# Fitting a helical minibinder to a DUF6318 protein

A surface that mixes oily and charged groups poses a chemical problem. Burying nonpolar side chains is favorable, but stripping water from a charge is costly unless a partner replaces it. Our target, a DUF6318 domain-containing protein from Rothia, presents such a mixture to a 65-residue minibinder with two helices. All structures and binding outcomes here come from computational prediction, and none has been measured in an assay.

Target sequence: MAALASSITRRTVLGMFSVASVLFTSGCSGAIVSAPVKPALAESPSPAESTTPVSGETTSPSASPTPAAKDYSGEAKLEKYDTSAGPYEPATKEHPAKNVPKPVVPEHMYEDSVAGMHATIAYYAACLTYLNITGDPSPIRALKWPNESYKSFEKMGAETKNGTLWYANPSFKIVLITPQPTQEGSQYRWPLRIINDLGSFAVKDGKYTELSPQDQHYDKEVVGLVNYQQGRWEFRWEGDEDDDPSPSVSPRAPQ

Starting binder: MSEEEKKAAHQEFEEFMEEKKEALKRMREELPGLSDEEREEQEKEIDRKELRMRFMKLIFFLLVQ

Co-folded model of the target and the binder:
Amino acid sequence: MAALASSITRRTVLGMFSVASVLFTSGCSGAIVSAPVKPALAESPSPAESTTPVSGETTSPSASPTPAAKDYSGEAKLEKYDTSAGPYEPATKEHPAKNVPKPVVPEHMYEDSVAGMHATIAYYAACLTYLNITGDPSPIRALKWPNESYKSFEKMGAETKNGTLWYANPSFKIVLITPQPTQEGSQYRWPLRIINDLGSFAVKDGKYTELSPQDQHYDKEVVGLVNYQQGRWEFRWEGDEDDDPSPSVSPRAPQ
Amino acid sequence: MSEEEKKAAHQEFEEFMEEKKEALKRMREELPGLSDEEREEQEKEIDRKELRMRFMKLIFFLLVQ
Repeated sequence: MAALASSITRRTVLGMFSVASVLFTSGCSGAIVSAPVKPALAESPSPAESTTPVSGETTSPSASPTPAAKDYSGEAKLEKYDTSAGPYEPATKEHPAKNVPKPVVPEHMYEDSVAGMHATIAYYAACLTYLNITGDPSPIRALKWPNESYKSFEKMGAETKNGTLWYANPSFKIVLITPQPTQEGSQYRWPLRIINDLGSFAVKDGKYTELSPQDQHYDKEVVGLVNYQQGRWEFRWEGDEDDDPSPSVSPRAPQ
Repeated sequence: MSEEEKKAAHQEFEEFMEEKKEALKRMREELPGLSDEEREEQEKEIDRKELRMRFMKLIFFLLVQ
């Protein structure tokens, strides 16, 4: 029991950093195959009626009989920011970013709908970007988090908030892989990719450090787990420790 | 993840991070024995690894809630 539980936990932690280990060791051709599979994102603006306030239905396997559902795949982008602090000034070697646009809570973020779920995800990504730029975690309060998590965000942002650490142009993005989530009971699953970038440099305690691409970039596919509770979407992830979703004992021989 | 699995993951991560801290400490202890050029290069690598550890802490927190 203890040995098995320790083994599972160790594999989970190591899986989080496997991409990082590859980038650190370098040398190997880590060429990614990027399939440009989005030739026609010009989805038909179907008159999708947002009229399915379906209470407690199970996952529906087929969508043939209904109008085409909206395609939410791609980067979940927040629509509105508060720019009233003044013109944005990007970070430089001498100062952190100034007048950083602040995320605005979308009006429909709290709705029990896929649109509300998507808005929550977009706002979440924008809040983490804002935290990495400014060190200010306050926009995260509009999201559903345990109290312990908020203190952790405060700790993460503290050095940036007090001006002893900043990054060139950090961003945190969530790219949704499928057009719609899949429902399992009361929980939704949404395959997605998290992409965190720090930019080309960091300044810490007045010391400038150039960051190579391997030191600034994290890109991982995970499964988002989303639940509607107490008027808010709770958003979590489930790490994918194995690369092969269906590990086969008989490997296919490519001929 | 159960609460027990989260607690175990936090402990494993802290041990992992402590191992990295010890490795950095050894790299710093090596600095006096290096040539000036080697020392400058290793100091840059130490700085990059420290920032990398901070990045890993962010990722771990985001993935293990």

Each trial alters the parent sequence, meaning the best design so far, and is compared with it.

## Trial 1: A8→E, F13→Q and F55→T

In the binder's first helix, A8 touches target T9 and F13 touches target F17. In the second, F55 lies against target N196, L198, H217 and Y218. Let's talk about A8→E, F13→Q and F55→T: together they make little difference to predicted binding, and the parent sequence stays.

E8 and Q13 find no lasting partner, T55 keeps only target Y218, and the binder repositions. Neither aromatic ring seems indispensable, though new contacts elsewhere may compensate.

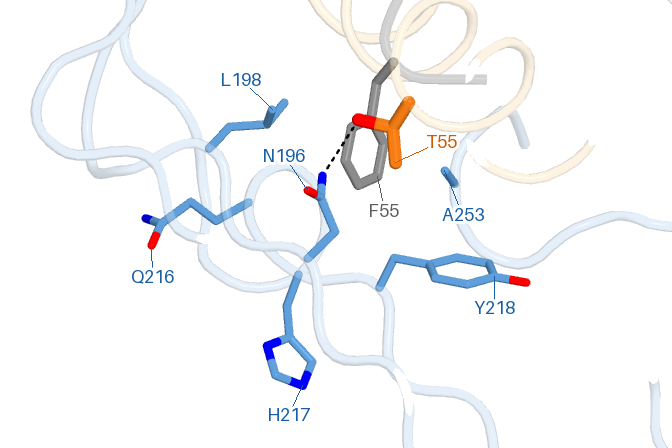
F55→T near target N196, L198, H217 and Y218, with the old side chain gray, the new one orange and target residues blue. Dashes in these pictures mark polar contacts in a single prediction; the discussion ignores those that don't recur across predictions.

## Trial 2: R52→F and Q65→Y

Binder R52, in the second helix, hydrogen-bonds to the backbone of target Q214, while the terminal Q65 rests against target W145. Carrying R52→F and Q65→Y, the binder is predicted to attach less firmly, so both are dropped.

The model cannot place this variant reliably, leaving no contacts to interpret. Phenylalanine cannot donate arginine's hydrogen bond, but either change could be responsible.

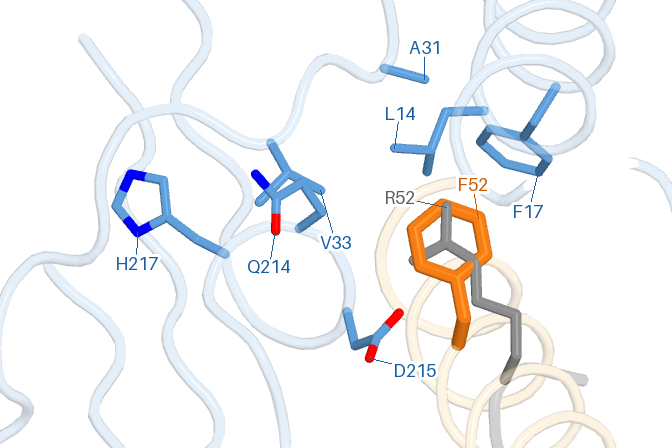
R52→F with target Q214, D215 and H217.

## Trial 3: L58→F

Binder L58, late in the second helix, touches target M156. The predicted affinity class for L58→F is improved, and this variant becomes the parent sequence.

F58 keeps target M156 and also reaches target F172. The larger ring probably fills nonpolar space that leucine leaves empty. Because the change is made alone, it earns the credit.

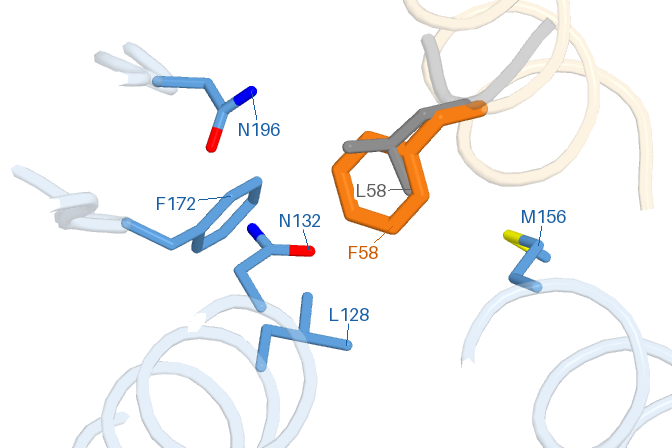
L58→F among target L128, M156 and F172.

## Trial 4: R54→K and F55→T

Binder R54 forms a salt bridge with target E159 and leans on target L165. Its neighbor F55 covers target N196, L198 and Q216 through Y218. The bottom line on R54→K with F55→T is improved predicted binding, and both are carried forward.

K54 preserves arginine's contacts and adds a hydrogen bond to the backbone of target M156. T55 only grazes target N196 and L198, while binder L62 gains target W237. A smaller residue at 55 may let the helix settle differently, but the two contributions cannot be separated.

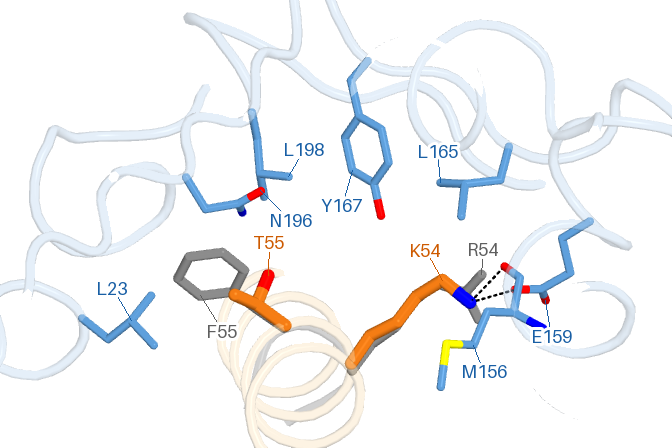
R54→K and F55→T near target M156, E159, L165, N196 and L198.

## Trial 5: E4→M and R52→N

Binder E4, near the amino terminus, has no regular partner, and R52 now forms a salt bridge with target D215. If you make E4→M and R52→N, predicted binding stays about level, so the parent sequence is retained.

M4 brushes target A5, and N52 brushes target D215. The salt bridge therefore appears dispensable, at least with a polar replacement.

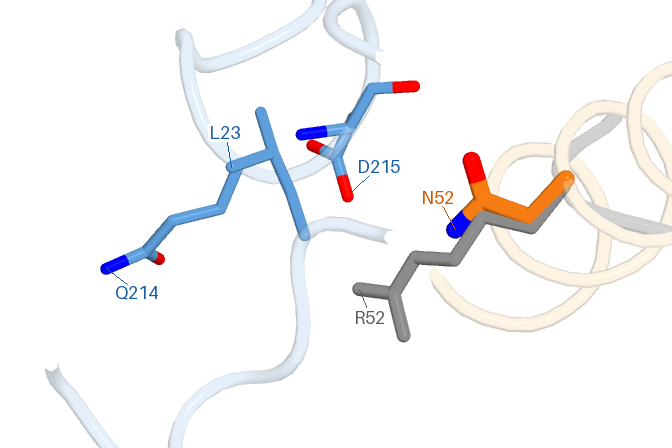
R52→N beside target Q214 and D215.

## Trial 6: K54→Y

Binder K54 engages target E159, L165 and the backbone of M156. Let's talk about K54→Y: it hurts predicted binding and is not kept.

Y54 hydrogen-bonds to target E159 and lies against target L165 and K204, but the salt bridge and backbone bond are gone. A neutral hydroxyl is probably a poor substitute for a positive charge beside this carboxylate.

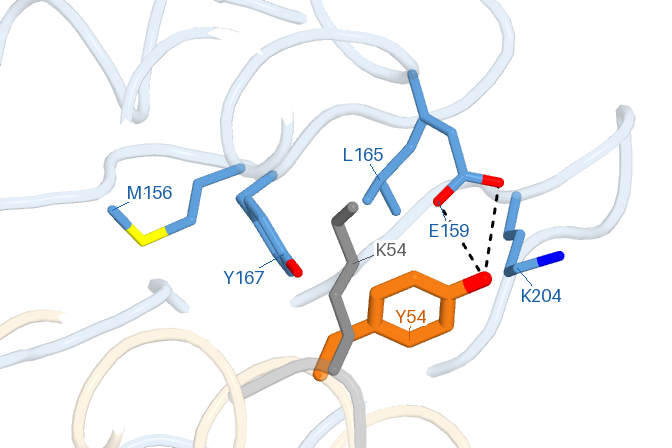
K54→Y with target M156, E159, L165 and K204.

## Trial 7: L51→F and M56→L

In the second helix, binder L51 skims target L165, Y167, A202 and L211, and M56 contacts target F17 and F24. Carrying L51→F and M56→L, the binder is expected to attach about as firmly as before, and neither is adopted.

F51 nestles against target Y167, A202, K204, T209 and L211, while L56 moves to target A20. Gains at 51 may be offset by losses at 56 and by binder I59 leaving target F17.

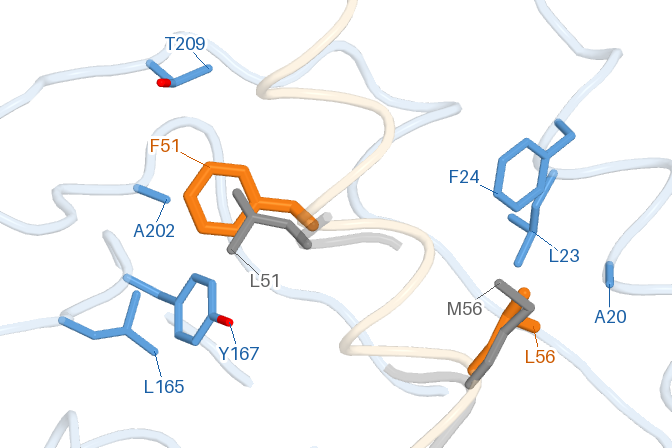
L51→F and M56→L near target A20, F24, Y167, A202 and T209.

## Trial 8: R48→H, F60→V and F61→V

Binder R48, midway along the second helix, touches target D215 and hydrogen-bonds to the backbone of target E210. Near the helix's end, F60 meets target F17, and F61 meets target S149, S152, F153 and M156. The predicted affinity class for these three changes is severely compromised, and they are discarded.

H48 hydrogen-bonds to target D215 instead, V60 touches target M16, and V61 retains only target S152 and M156. The binder shifts, and its F13 and I59 both lose target F17. Shrinking adjacent rings plausibly undermines the nonpolar interface, although R48→H may share the blame.

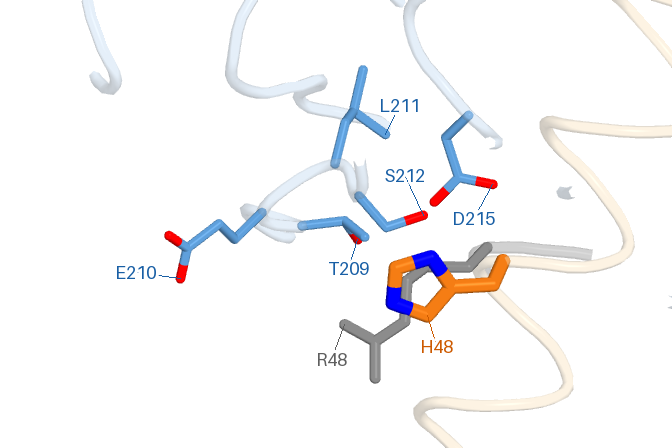
R48→H near target T209, E210 and D215.

## Trial 9: F61→L and L63→T

Binder F61 spans target S149, S152, F153 and M156, while L63 lies against target W237 and E238. The bottom line on F61→L with L63→T is essentially unaffected predicted binding, so the parent sequence stands.

L61 holds target S152 and F153. T63 touches target M16 and hydrogen-bonds to target W237, and the binder moves somewhat. Position 61 apparently need not be aromatic, at least in this pairing.

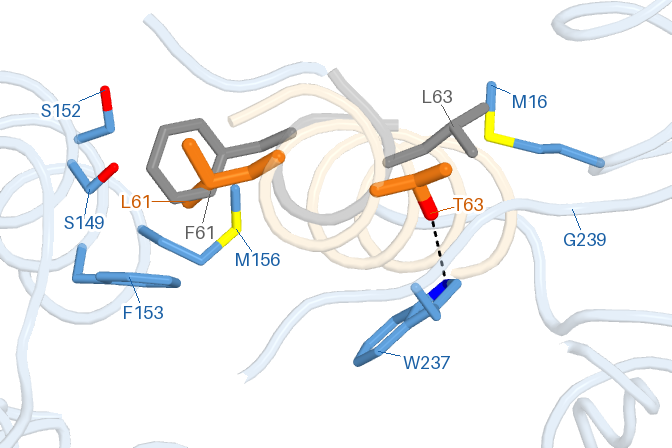
L63→T and F61→L with target M16, S152, F153 and W237.

## Trial 10: R52→I

Binder R52 lies alongside target D215 and pairs with its charge. If you make R52→I, predicted binding goes down, so arginine stays.

I52 still touches target D215, and binder R48 loses its backbone bond to target E210. Since asparagine is tolerated at 52, the lost charge is unlikely to be the whole explanation. An oily group crowding a carboxylate is the likelier problem.

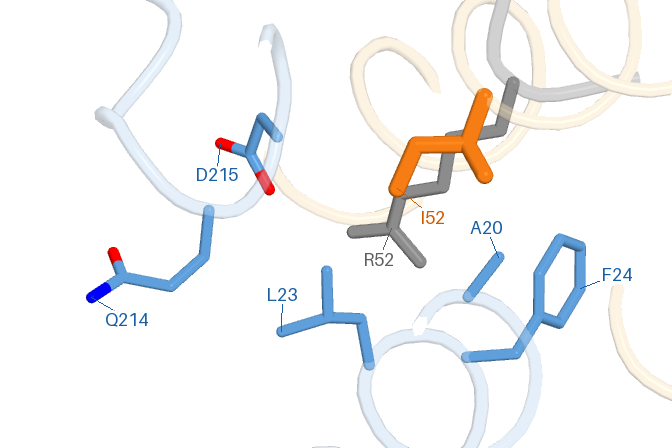
R52→I beside target Q214 and D215.

## Trial 11: F13→L and K54→R

Binder F13 rests on target F17, and K54 engages target M156, E159 and L165. Let's talk about F13→L and K54→R: the pair weakens predicted binding and is set aside.

Both replacements keep the same partners, so their own contacts do not explain the result. The binder does shift, separating its I59 from target F17 and its L62 from target W237.

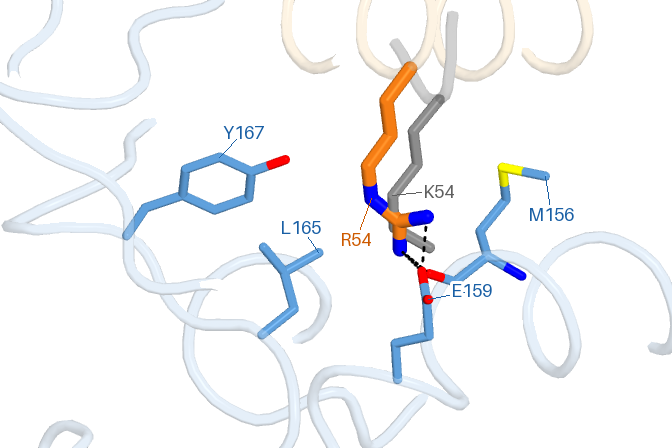
K54→R with target M156, E159 and L165.

## Trial 12: F16→L, D47→I and L63→F

Binder F16, in the first helix, touches target L14 and F17. In the second, D47 forms a salt bridge with target K207, and L63 touches target W237 and E238. Carrying F16→L, D47→I and L63→F, the binder is predicted to attach more firmly, and all three enter the parent sequence.

L16 loses touch with the target. I47 lies along target K204, K207 and T209, while binder E40 takes up a salt bridge with target K207. F63 adds target T12 and M16. Broader packing at 47 and 63 may explain the gain, since even lysine offers a nonpolar stem, but no change is isolated.

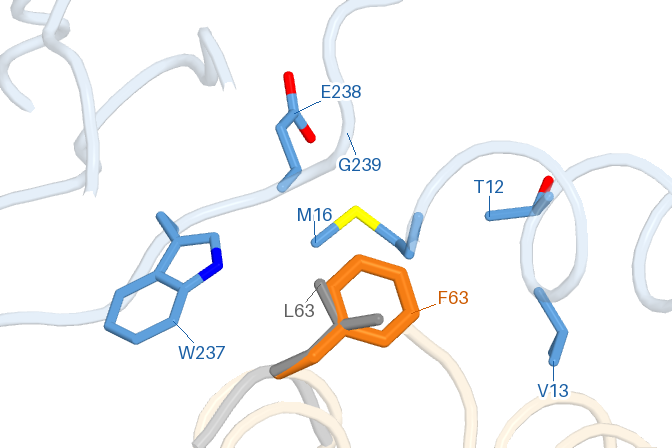
L63→F among target T12, M16, W237 and E238.

## Trial 13: F13→Y, F60→M and F61→Y

Binder F13 and F60 both contact target F17, and F61 covers target S149, S152, F153 and M156. The predicted affinity class for this trio is compromised, and the parent sequence is kept.

Y13 has no consistent partner, M60 just reaches target V13, and Y61 retains only target S152 and M156. Reduced packing around target F17 and F153 is a plausible cause.

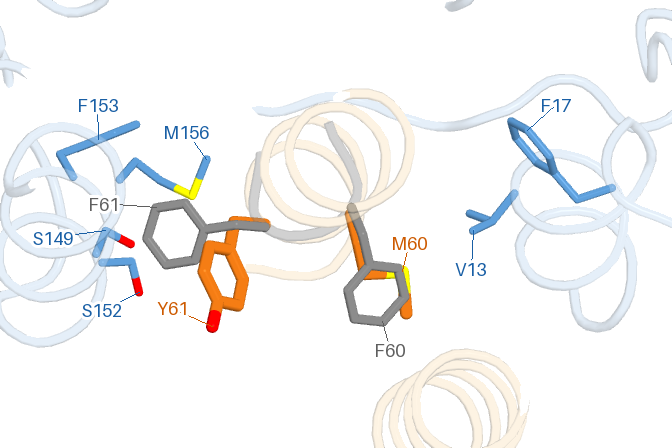
F61→Y and F60→M near target V13, F17, S152, F153 and M156.

## Trial 14: I59→H, L62→I and Q65→G

Binder I59 bridges target F17 and Y218, L62 sits among target L128, W145, F153, F172 and W237, and Q65 touches target P146. The bottom line on these changes is poorer predicted binding, so none is retained.

H59 trades target F17 for a hydrogen bond to target N196. I62 keeps only target F172 and W237, and G65 is left without a partner. Isoleucine branches closer to the backbone than leucine and may fill this pocket less well, though all three changes could contribute.

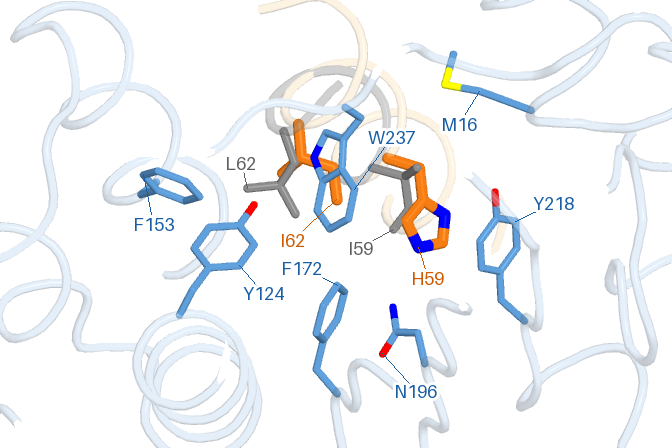
L62→I and I59→H with target F153, F172, N196, Y218 and W237.

## Trial 15: I59→A and F61→W

Binder I59 contacts target F17 and Y218, while F61 contacts target S149, S152, F153 and M156. If you make I59→A and F61→W, predicted binding falls, and the parent sequence stands.

A59 reaches only target Y218. W61 hydrogen-bonds to target S152 and keeps target F153, but binder F58 loses target F172. The bulky indole, the shortened residue at 59, or both may disturb the neighboring packing.

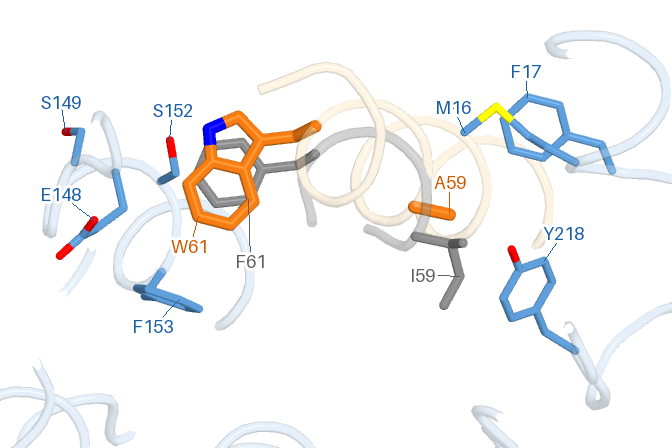
F61→W and I59→A near target F17, S152, F153 and Y218.

## The final design

The best design comes from trial 12 and carries F16→L, D47→I, R54→K, F55→T, L58→F and L63→F. Its interface is modelled with confidence, and its predicted binding is far better than that of the starting binder.

Final binder: MSEEEKKAAHQEFEELMEEKKEALKRMREELPGLSDEEREEQEKEIIRKELRMKTMKFIFFLFVQ

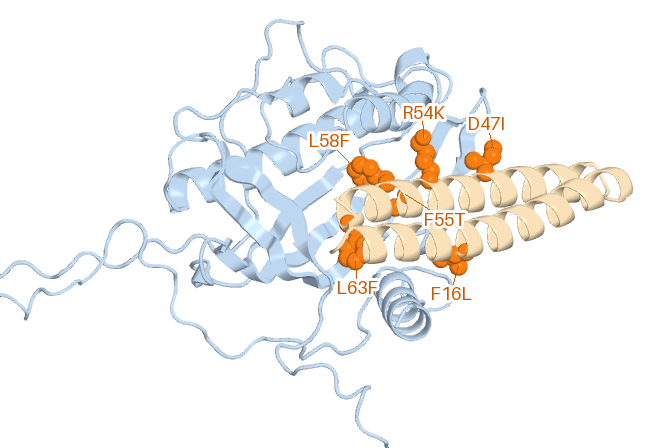
The final complex, with the target pale blue, the binder pale orange and side chains that differ from the start as orange spheres.

## What this target wants

The predictions favor a nonpolar cluster at the end of the binder's second helix. Phenylalanine at 58, reaching target M156 and F172, has the clearest support. Around it, they favor leucine at 62 in the aromatic pocket, phenylalanine at 63 against target M16 and W237, and I59 and F60 against target F17. Position 61 suits phenylalanine and may accept leucine.

Earlier in that helix, the predictions favor lysine at 54 beside target E159, a polar residue at 52 beside target D215, and arginine at 48. Isoleucine at 47 and threonine at 55 fit well, though each is adopted only alongside other changes.

The predictions argue directly against tyrosine at 54 and isoleucine at 52. With less certainty, because the changes come in groups, they also discourage shrinking 59 or 60, putting histidine at 59 or isoleucine at 62, and placing valine, tyrosine or tryptophan at 61.